The target was a PadR N-terminal domain-containing transcription regulator from Micrococcales, with the sequence: MREPVFWILTALTQGRQHGYAIIQDASRLSGGAVVLPVTTLYASLERLEKEGLVRADGDEVVSGRVRRYFALTPAGESRLVLEADRLEAKVFTVRSQLSLRPALILGGIA

The starting design was a minibinder of 68 residues: MSDAEKLFAAAEKDLAEAKGAEDFMDIIFYYFDEAMAMIKKLEKGSDQYKTIEALIKYLDDKTVARPQ

Co-folded model of the target and the binder:
């Protein structure tokens, strides 16, 4: 899963969101690692809709302007959980490998 | 003025008159939606198509500023 896609899906876990809210939440949740241009957000949402992971979820008029909302589908939630499990397994593997390493700079590469 | 040029001019005007960051971004998304809808109906390489490509780039440049 591509990193922008991961944070877009994560931003939708708490309910439907409009595009600006997705951009803000992707940045906040990623600790600033992901900064989404609008073009990237639209390309990602279009692909995610085609894959059935995200759907359009109505419109709202705010201060005379239309906001379009997007929501995570059940398939999108399942895909995000699978990716989270995959990342957890990677973290576990790395930490397990490092715990087997001899103490640093002992010259004891065995 | 073409419909593409009218759309671009409207976007510039509304962004200049935006009232706060949230209104600014609502304007960006509105005009981005309109631009994407229009470009699908335009002949690739036409003057209007090029105008909408320029509008898309303009809107995207307005959103690329790094959060602090």
């Amino acid at each position: 899963m591509r990193e922008p896609v991961f944070w877009i899906l994560t931003a939708l876990t708490q309910g439907r969101q409009h595009g600006y809210a997705i951009i803000q939440d992707a940045s906040r949740l990623s600790g600033g690692a992901v900064v989404l241009p609008v073009t990237t957000l639209y390309a990602s949402l279009e692909r995610l809709e085609k894959e059935g992971l995200v759907r359009a979820d109505g419109d709202e008029v705010v201060s005379g302007r239309v906001r379009r909302y997007f929501a995570l589908t059940p398939a999108g939630e399942s895909r995000l959980v699978l990716e989270a499990d995959r990342l957890e397994a990677k973290v576990f593997t790395v930490r397990s490998q490092l715990s087997l390493r001899p103490a640093l700079i002992l010259g004891g590469i065995a | 003025m073409s419909d593409a040029e009218k759309l671009f001019a409207a976007a510039e005007k509304d962004l200049a008159e935006a009232k706060g960051a949230e209104d600014f971004m609502d304007i960006i998304f509105y005009y981005f939606d309109e631009a994407m809808a229009m470009i699908k109906k335009l002949e690739k390489g036409s003057d209007q198509y090029k105008t909408i490509e320029a509008l898309i780039k303009y809107l995207d440049d307005k959103t690329v500023a790094r959060p602090q």

The site combined a largely nonpolar patch, including target Y20, I23, V38, L41 and Y42, with a basic strand surface bearing R65, R67 and R68. The binder's second helix presented aromatic side chains to the patch and acidic ones to the arginines, while its third helix met target V38 and T39. All structures and effects on binding were computed, not measured.

## Round 1: position 25

The first substitution was M to G at position 25, in the second helix, where methionine lay against target Y20. The variant ranked far higher than the start and became the incumbent. Glycine hardly reached Y20, but binder F24 now rested on that ring, and binder D60 and T63 gained contact with target P37 and I23, respectively. Binder D33 lost its packing against target Y42. Removing the long side chain probably let the helices settle closer to the target.

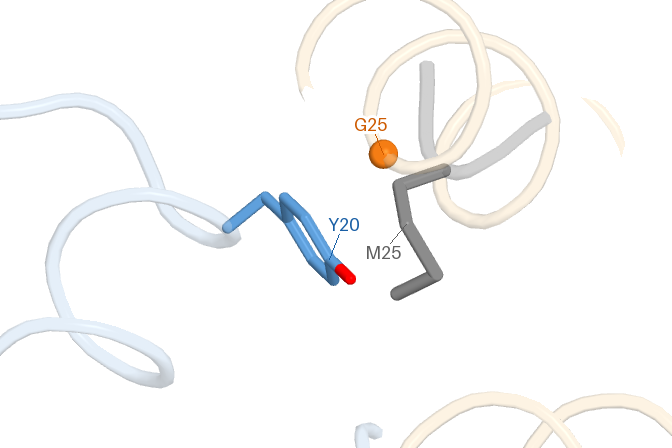
M to G at position 25 beside target Y20, with the old side chain in gray, the new residue in orange and the target in blue. Dashes in these pictures mark polar contacts in a single prediction; some don't hold up in repeat predictions, and the text doesn't count them.

## Round 2: position 23

Binder D23 formed a salt bridge with target R65 before the substitution of D to N at position 23. This was predicted to destabilize the complex greatly. Asparagine held no stable contact, binder E22 lost its salt bridge with target R67, and binder F24 left target Y20. Since the two side chains are similar in shape, the missing charge was the likely cause.

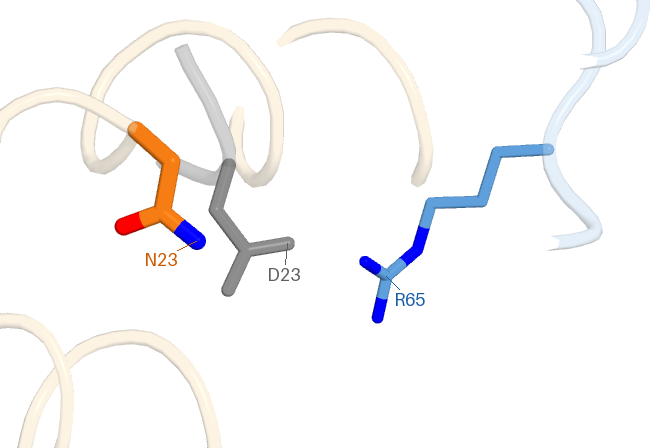
D to N at position 23, shown with target R65.

## Round 3: position 33

The substitution of D to S at position 33 replaced a carboxylate that hydrogen-bonded to target Y42 and paired with target R68. The design ranked lower. Serine, apparently too short, engaged neither partner. Binder F29, Y30 and T63 also lost contacts, although binder I28 came up against target V38.

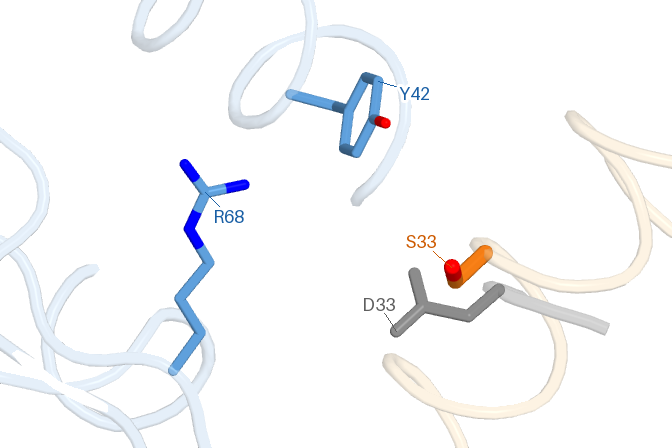
D to S at position 33, with target Y42 and R68.

## Round 4: position 29

Binder F29 sat among target G19, Y20, I23, V38, L41 and Y42. Changing F to L at position 29 was predicted to destabilize the complex. Leucine no longer reached target I23, V38 or L41, and the hydrogen bond from binder D33 to target Y42 disappeared. The smaller side chain presumably left this hollow partly unfilled.

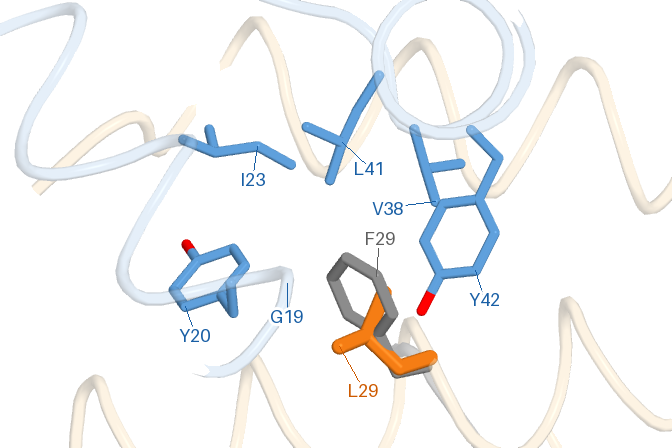
F to L at position 29, amid target G19, Y20, I23, V38, L41 and Y42.

## Round 5: position 26

Next came D to G at position 26, where aspartate lay along target R65 and R67 and formed a salt bridge with the latter. The variant ranked below the incumbent. Glycine only grazed R65. Loss of the ion pair was the simplest explanation, although glycine may also have loosened the helix.

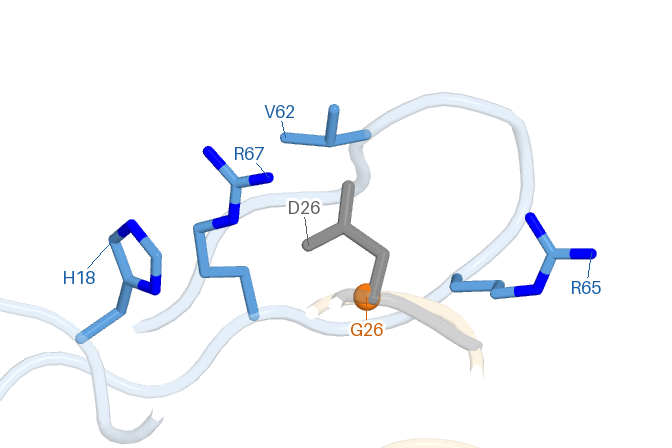
D to G at position 26, with target H18, V62, R65 and R67.

## Round 6: position 64

In the third helix, V to L at position 64 altered a residue resting on target V35 and P37. A less stable complex was predicted. Leucine touched the same loop residues, so the contacts did not explain the result; its longer shape may have fitted less comfortably.

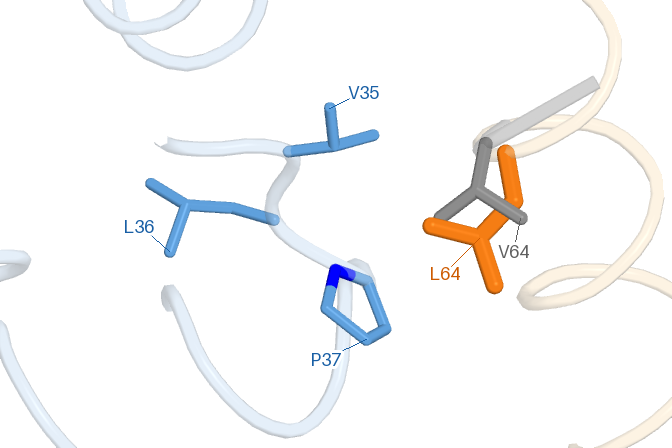
V to L at position 64, beside target V35, L36 and P37.

## Round 7: position 24

The substitution of F to L at position 24 removed a ring that leaned on target Y20. It ranked lower than the incumbent. Leucine made only glancing contact with the tyrosine, and binder I28 replaced binder T63 against target V38. The broad aromatic side chain probably covered Y20 better.

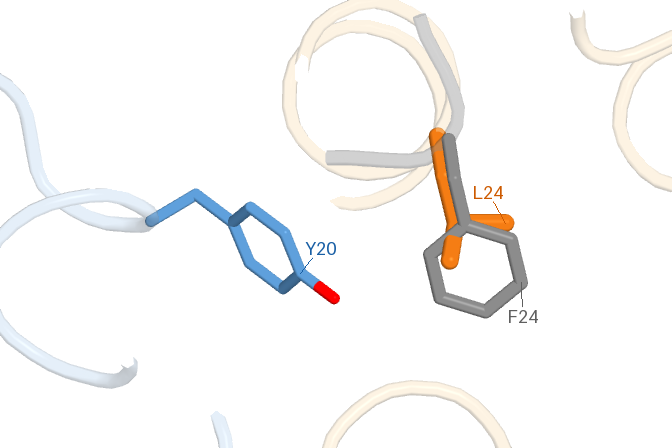
F to L at position 24, next to target Y20.

## Round 8: position 21

Near the start of the second helix, binder A21 only brushed target Y20 and Q24. With A to Q at position 21, the ranking was essentially unchanged, and the incumbent was kept. Glutamine formed a hydrogen bond to target Q24, but at the edge of an interface such a bond may do little more than replace one to water.

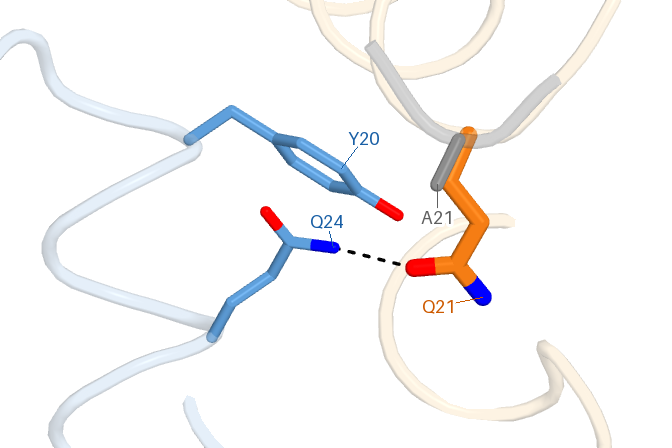
A to Q at position 21, with target Y20 and Q24.

## Round 9: position 32

This round changed F to L at position 32, where the ring covered target V38, T39 and Y42. The substitution was predicted to destabilize the complex. Leucine retained V38 and Y42 but lost T39, suggesting that the full ring was needed to span this surface, even with binder I28 newly settled on target V38.

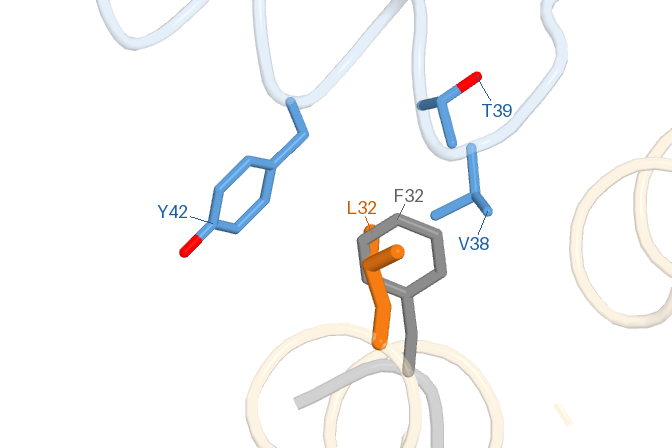
F to L at position 32, facing target V38, T39 and Y42.

## Round 10: position 33

The substitution of D to F at position 33 put a nonpolar ring in place of the aspartate bonded to target Y42 and R68. The variant ranked about level with the incumbent and was not carried forward. Phenylalanine lay against both residues, while binder F29 lost target Y42 and binder I28 took over target V38 from binder T63. Set beside the serine result, this suggested that packing could compensate for the polar bonds if the side chain reached the same partners.

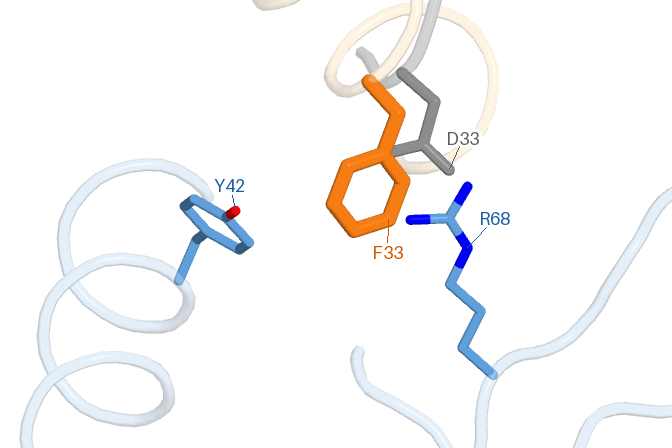
D to F at position 33, alongside target Y42 and R68.

## Round 11: position 64

The valine against target V35 and P37 was varied again, as V to F at position 64. This design ranked far lower. The ring added target L36 to the existing contacts, so touching more of the loop was no advantage. The predicted penalty grew from leucine to phenylalanine, consistent with limited room.

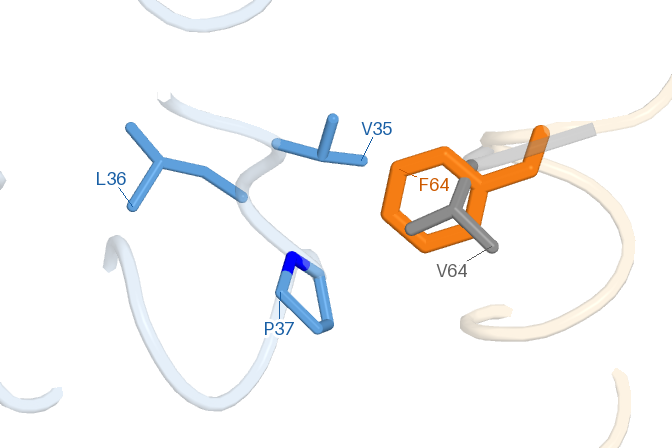
V to F at position 64, with target V35, L36 and P37.

## Round 12: position 21

Changing A to S at position 21 added a hydroxyl to a residue at the fringe of target Y20 and Q24. The complex was predicted to be less stable. Serine had no lasting contact, the salt bridges from binder E22 and D23 to target R67 and R65 were lost, and binder F24 parted from target Y20. This end of the helix may have shifted, although the cause was unclear.

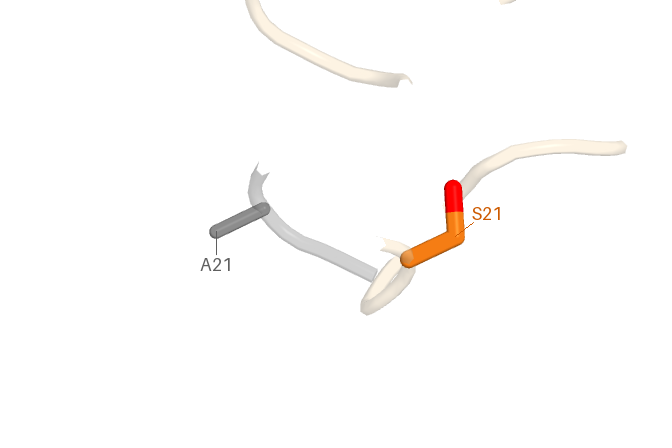
A to S at position 21, with the old binder laid onto the new pose and no target residue near enough to draw.

## Round 13: position 28

Binder I28 made only marginal contact with target V38. Shortening it, I to V at position 28, lowered the ranking. Valine's contact was likewise marginal, leaving no clear explanation at the interface. Poorer packing within the binder, or valine's lower helix propensity, may have contributed.

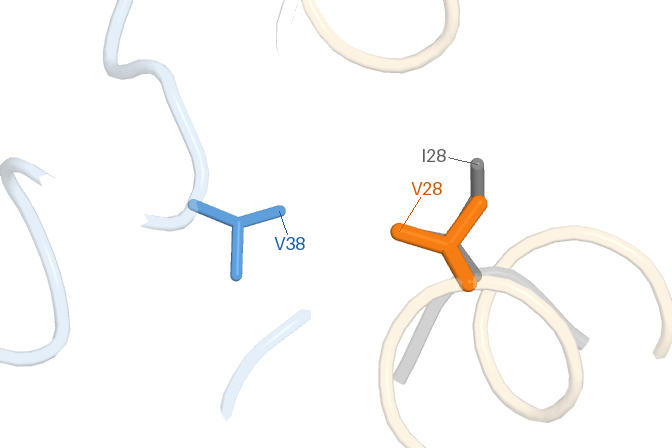
I to V at position 28, near target V38.

## Round 14: position 27

The substitution of I to Y at position 27 replaced a side chain lying against target R65. Predicted stability scarcely changed, and the incumbent stood. Tyrosine kept the packing and added a hydrogen bond to R65, but binder D14, in the first helix, lost its salt bridge to that arginine. The gain and loss may have cancelled.

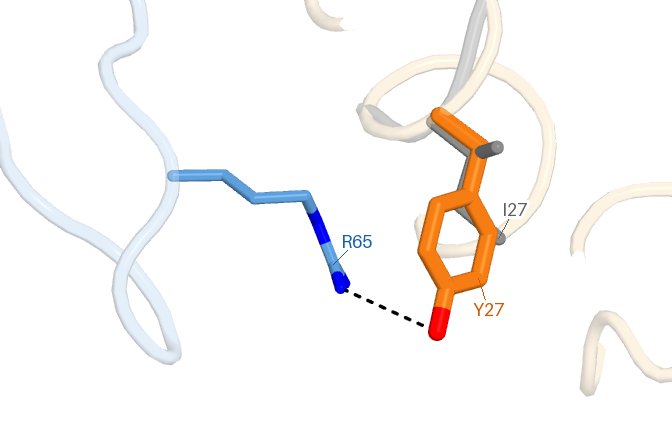
I to Y at position 27, beside target R65.

## Round 15: position 30

Binder Y30 also rested on target R65. With Y to H at position 30, the design ranked higher and became the incumbent, retaining G25. Histidine met the same arginine, so the contacts did not account for the gain. A smaller ring may have been easier to accommodate among the side chains gathered there.

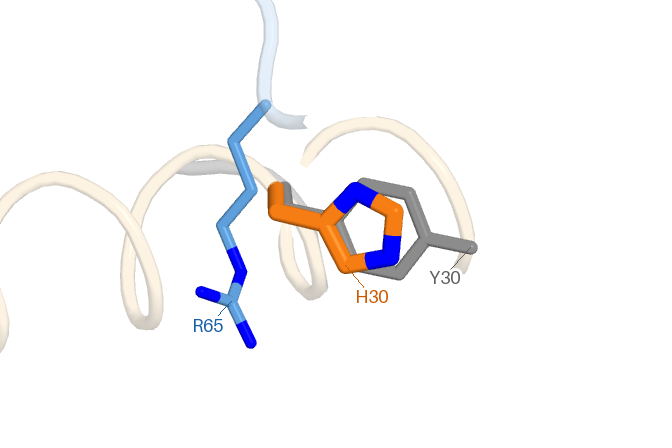
Y to H at position 30, with target R65.

## Round 16: position 21

The new incumbent received A to D at position 21, where alanine still skimmed target Y20 and Q24. The substitution was predicted to stabilize the complex and was kept. Aspartate remained peripheral, while binder Q68, at the chain's end, gained contact with target S27. The benefit was probably indirect. A negative charge, which glutamine and serine lacked, can favor the start of a helix and might have complemented the basic site.

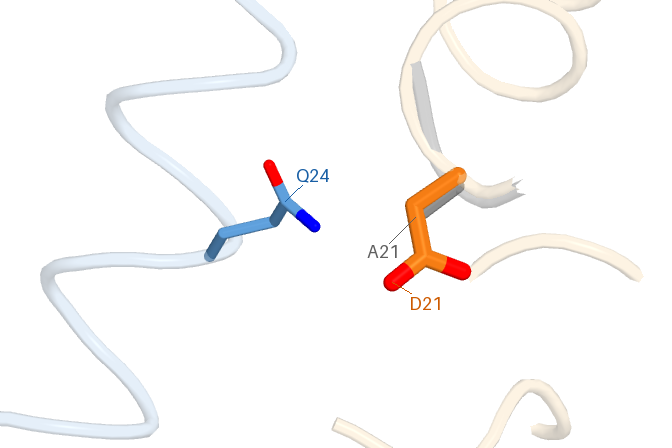
A to D at position 21, near target Q24.

## The resulting design

The best design came from round 16, combined G25, H30 and D21, and ranked far higher than the start, with a confidently predicted interface. Its sequence was: MSDAEKLFAAAEKDLAEAKGDEDFGDIIFHYFDEAMAMIKKLEKGSDQYKTIEALIKYLDDKTVARPQ

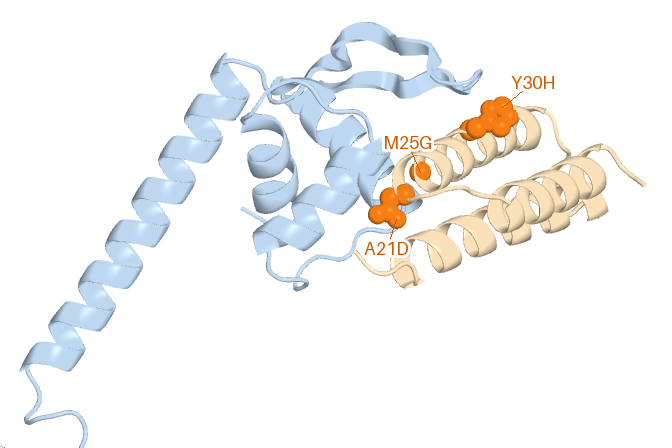
The whole final complex, with the target in pale blue, the binder in pale orange and side chains that differ from the start as orange spheres.

Against this target, the predictions favored aromatic side chains at binder positions 24, 29 and 32, covering the patch around target Y20, V38 and Y42; leucine ranked lower at each. They also favored acidic residues at binder positions 23 and 26, facing target R65 and R67, where binder D14 and E22 formed further salt bridges. Binder position 33 accepted aspartate or phenylalanine, both of which reached target Y42 and R68. Binder D60, hydrogen-bonded to the backbone of target V38 and T39, and binder T63, against target I23 and V38, also belonged to the modelled interface but were not varied.

Elsewhere in the binder, the predictions preferred glycine at 25, aspartate at 21, isoleucine at 28, histidine at 30 and a compact valine at 64, with isoleucine or tyrosine at 27. They argued against removing the charges at 23 and 26, shortening the residue at 33, shrinking the phenylalanines, or placing bulk at 25 and 64, and they gave no net reward for new hydrogen bonds from 21 or 27.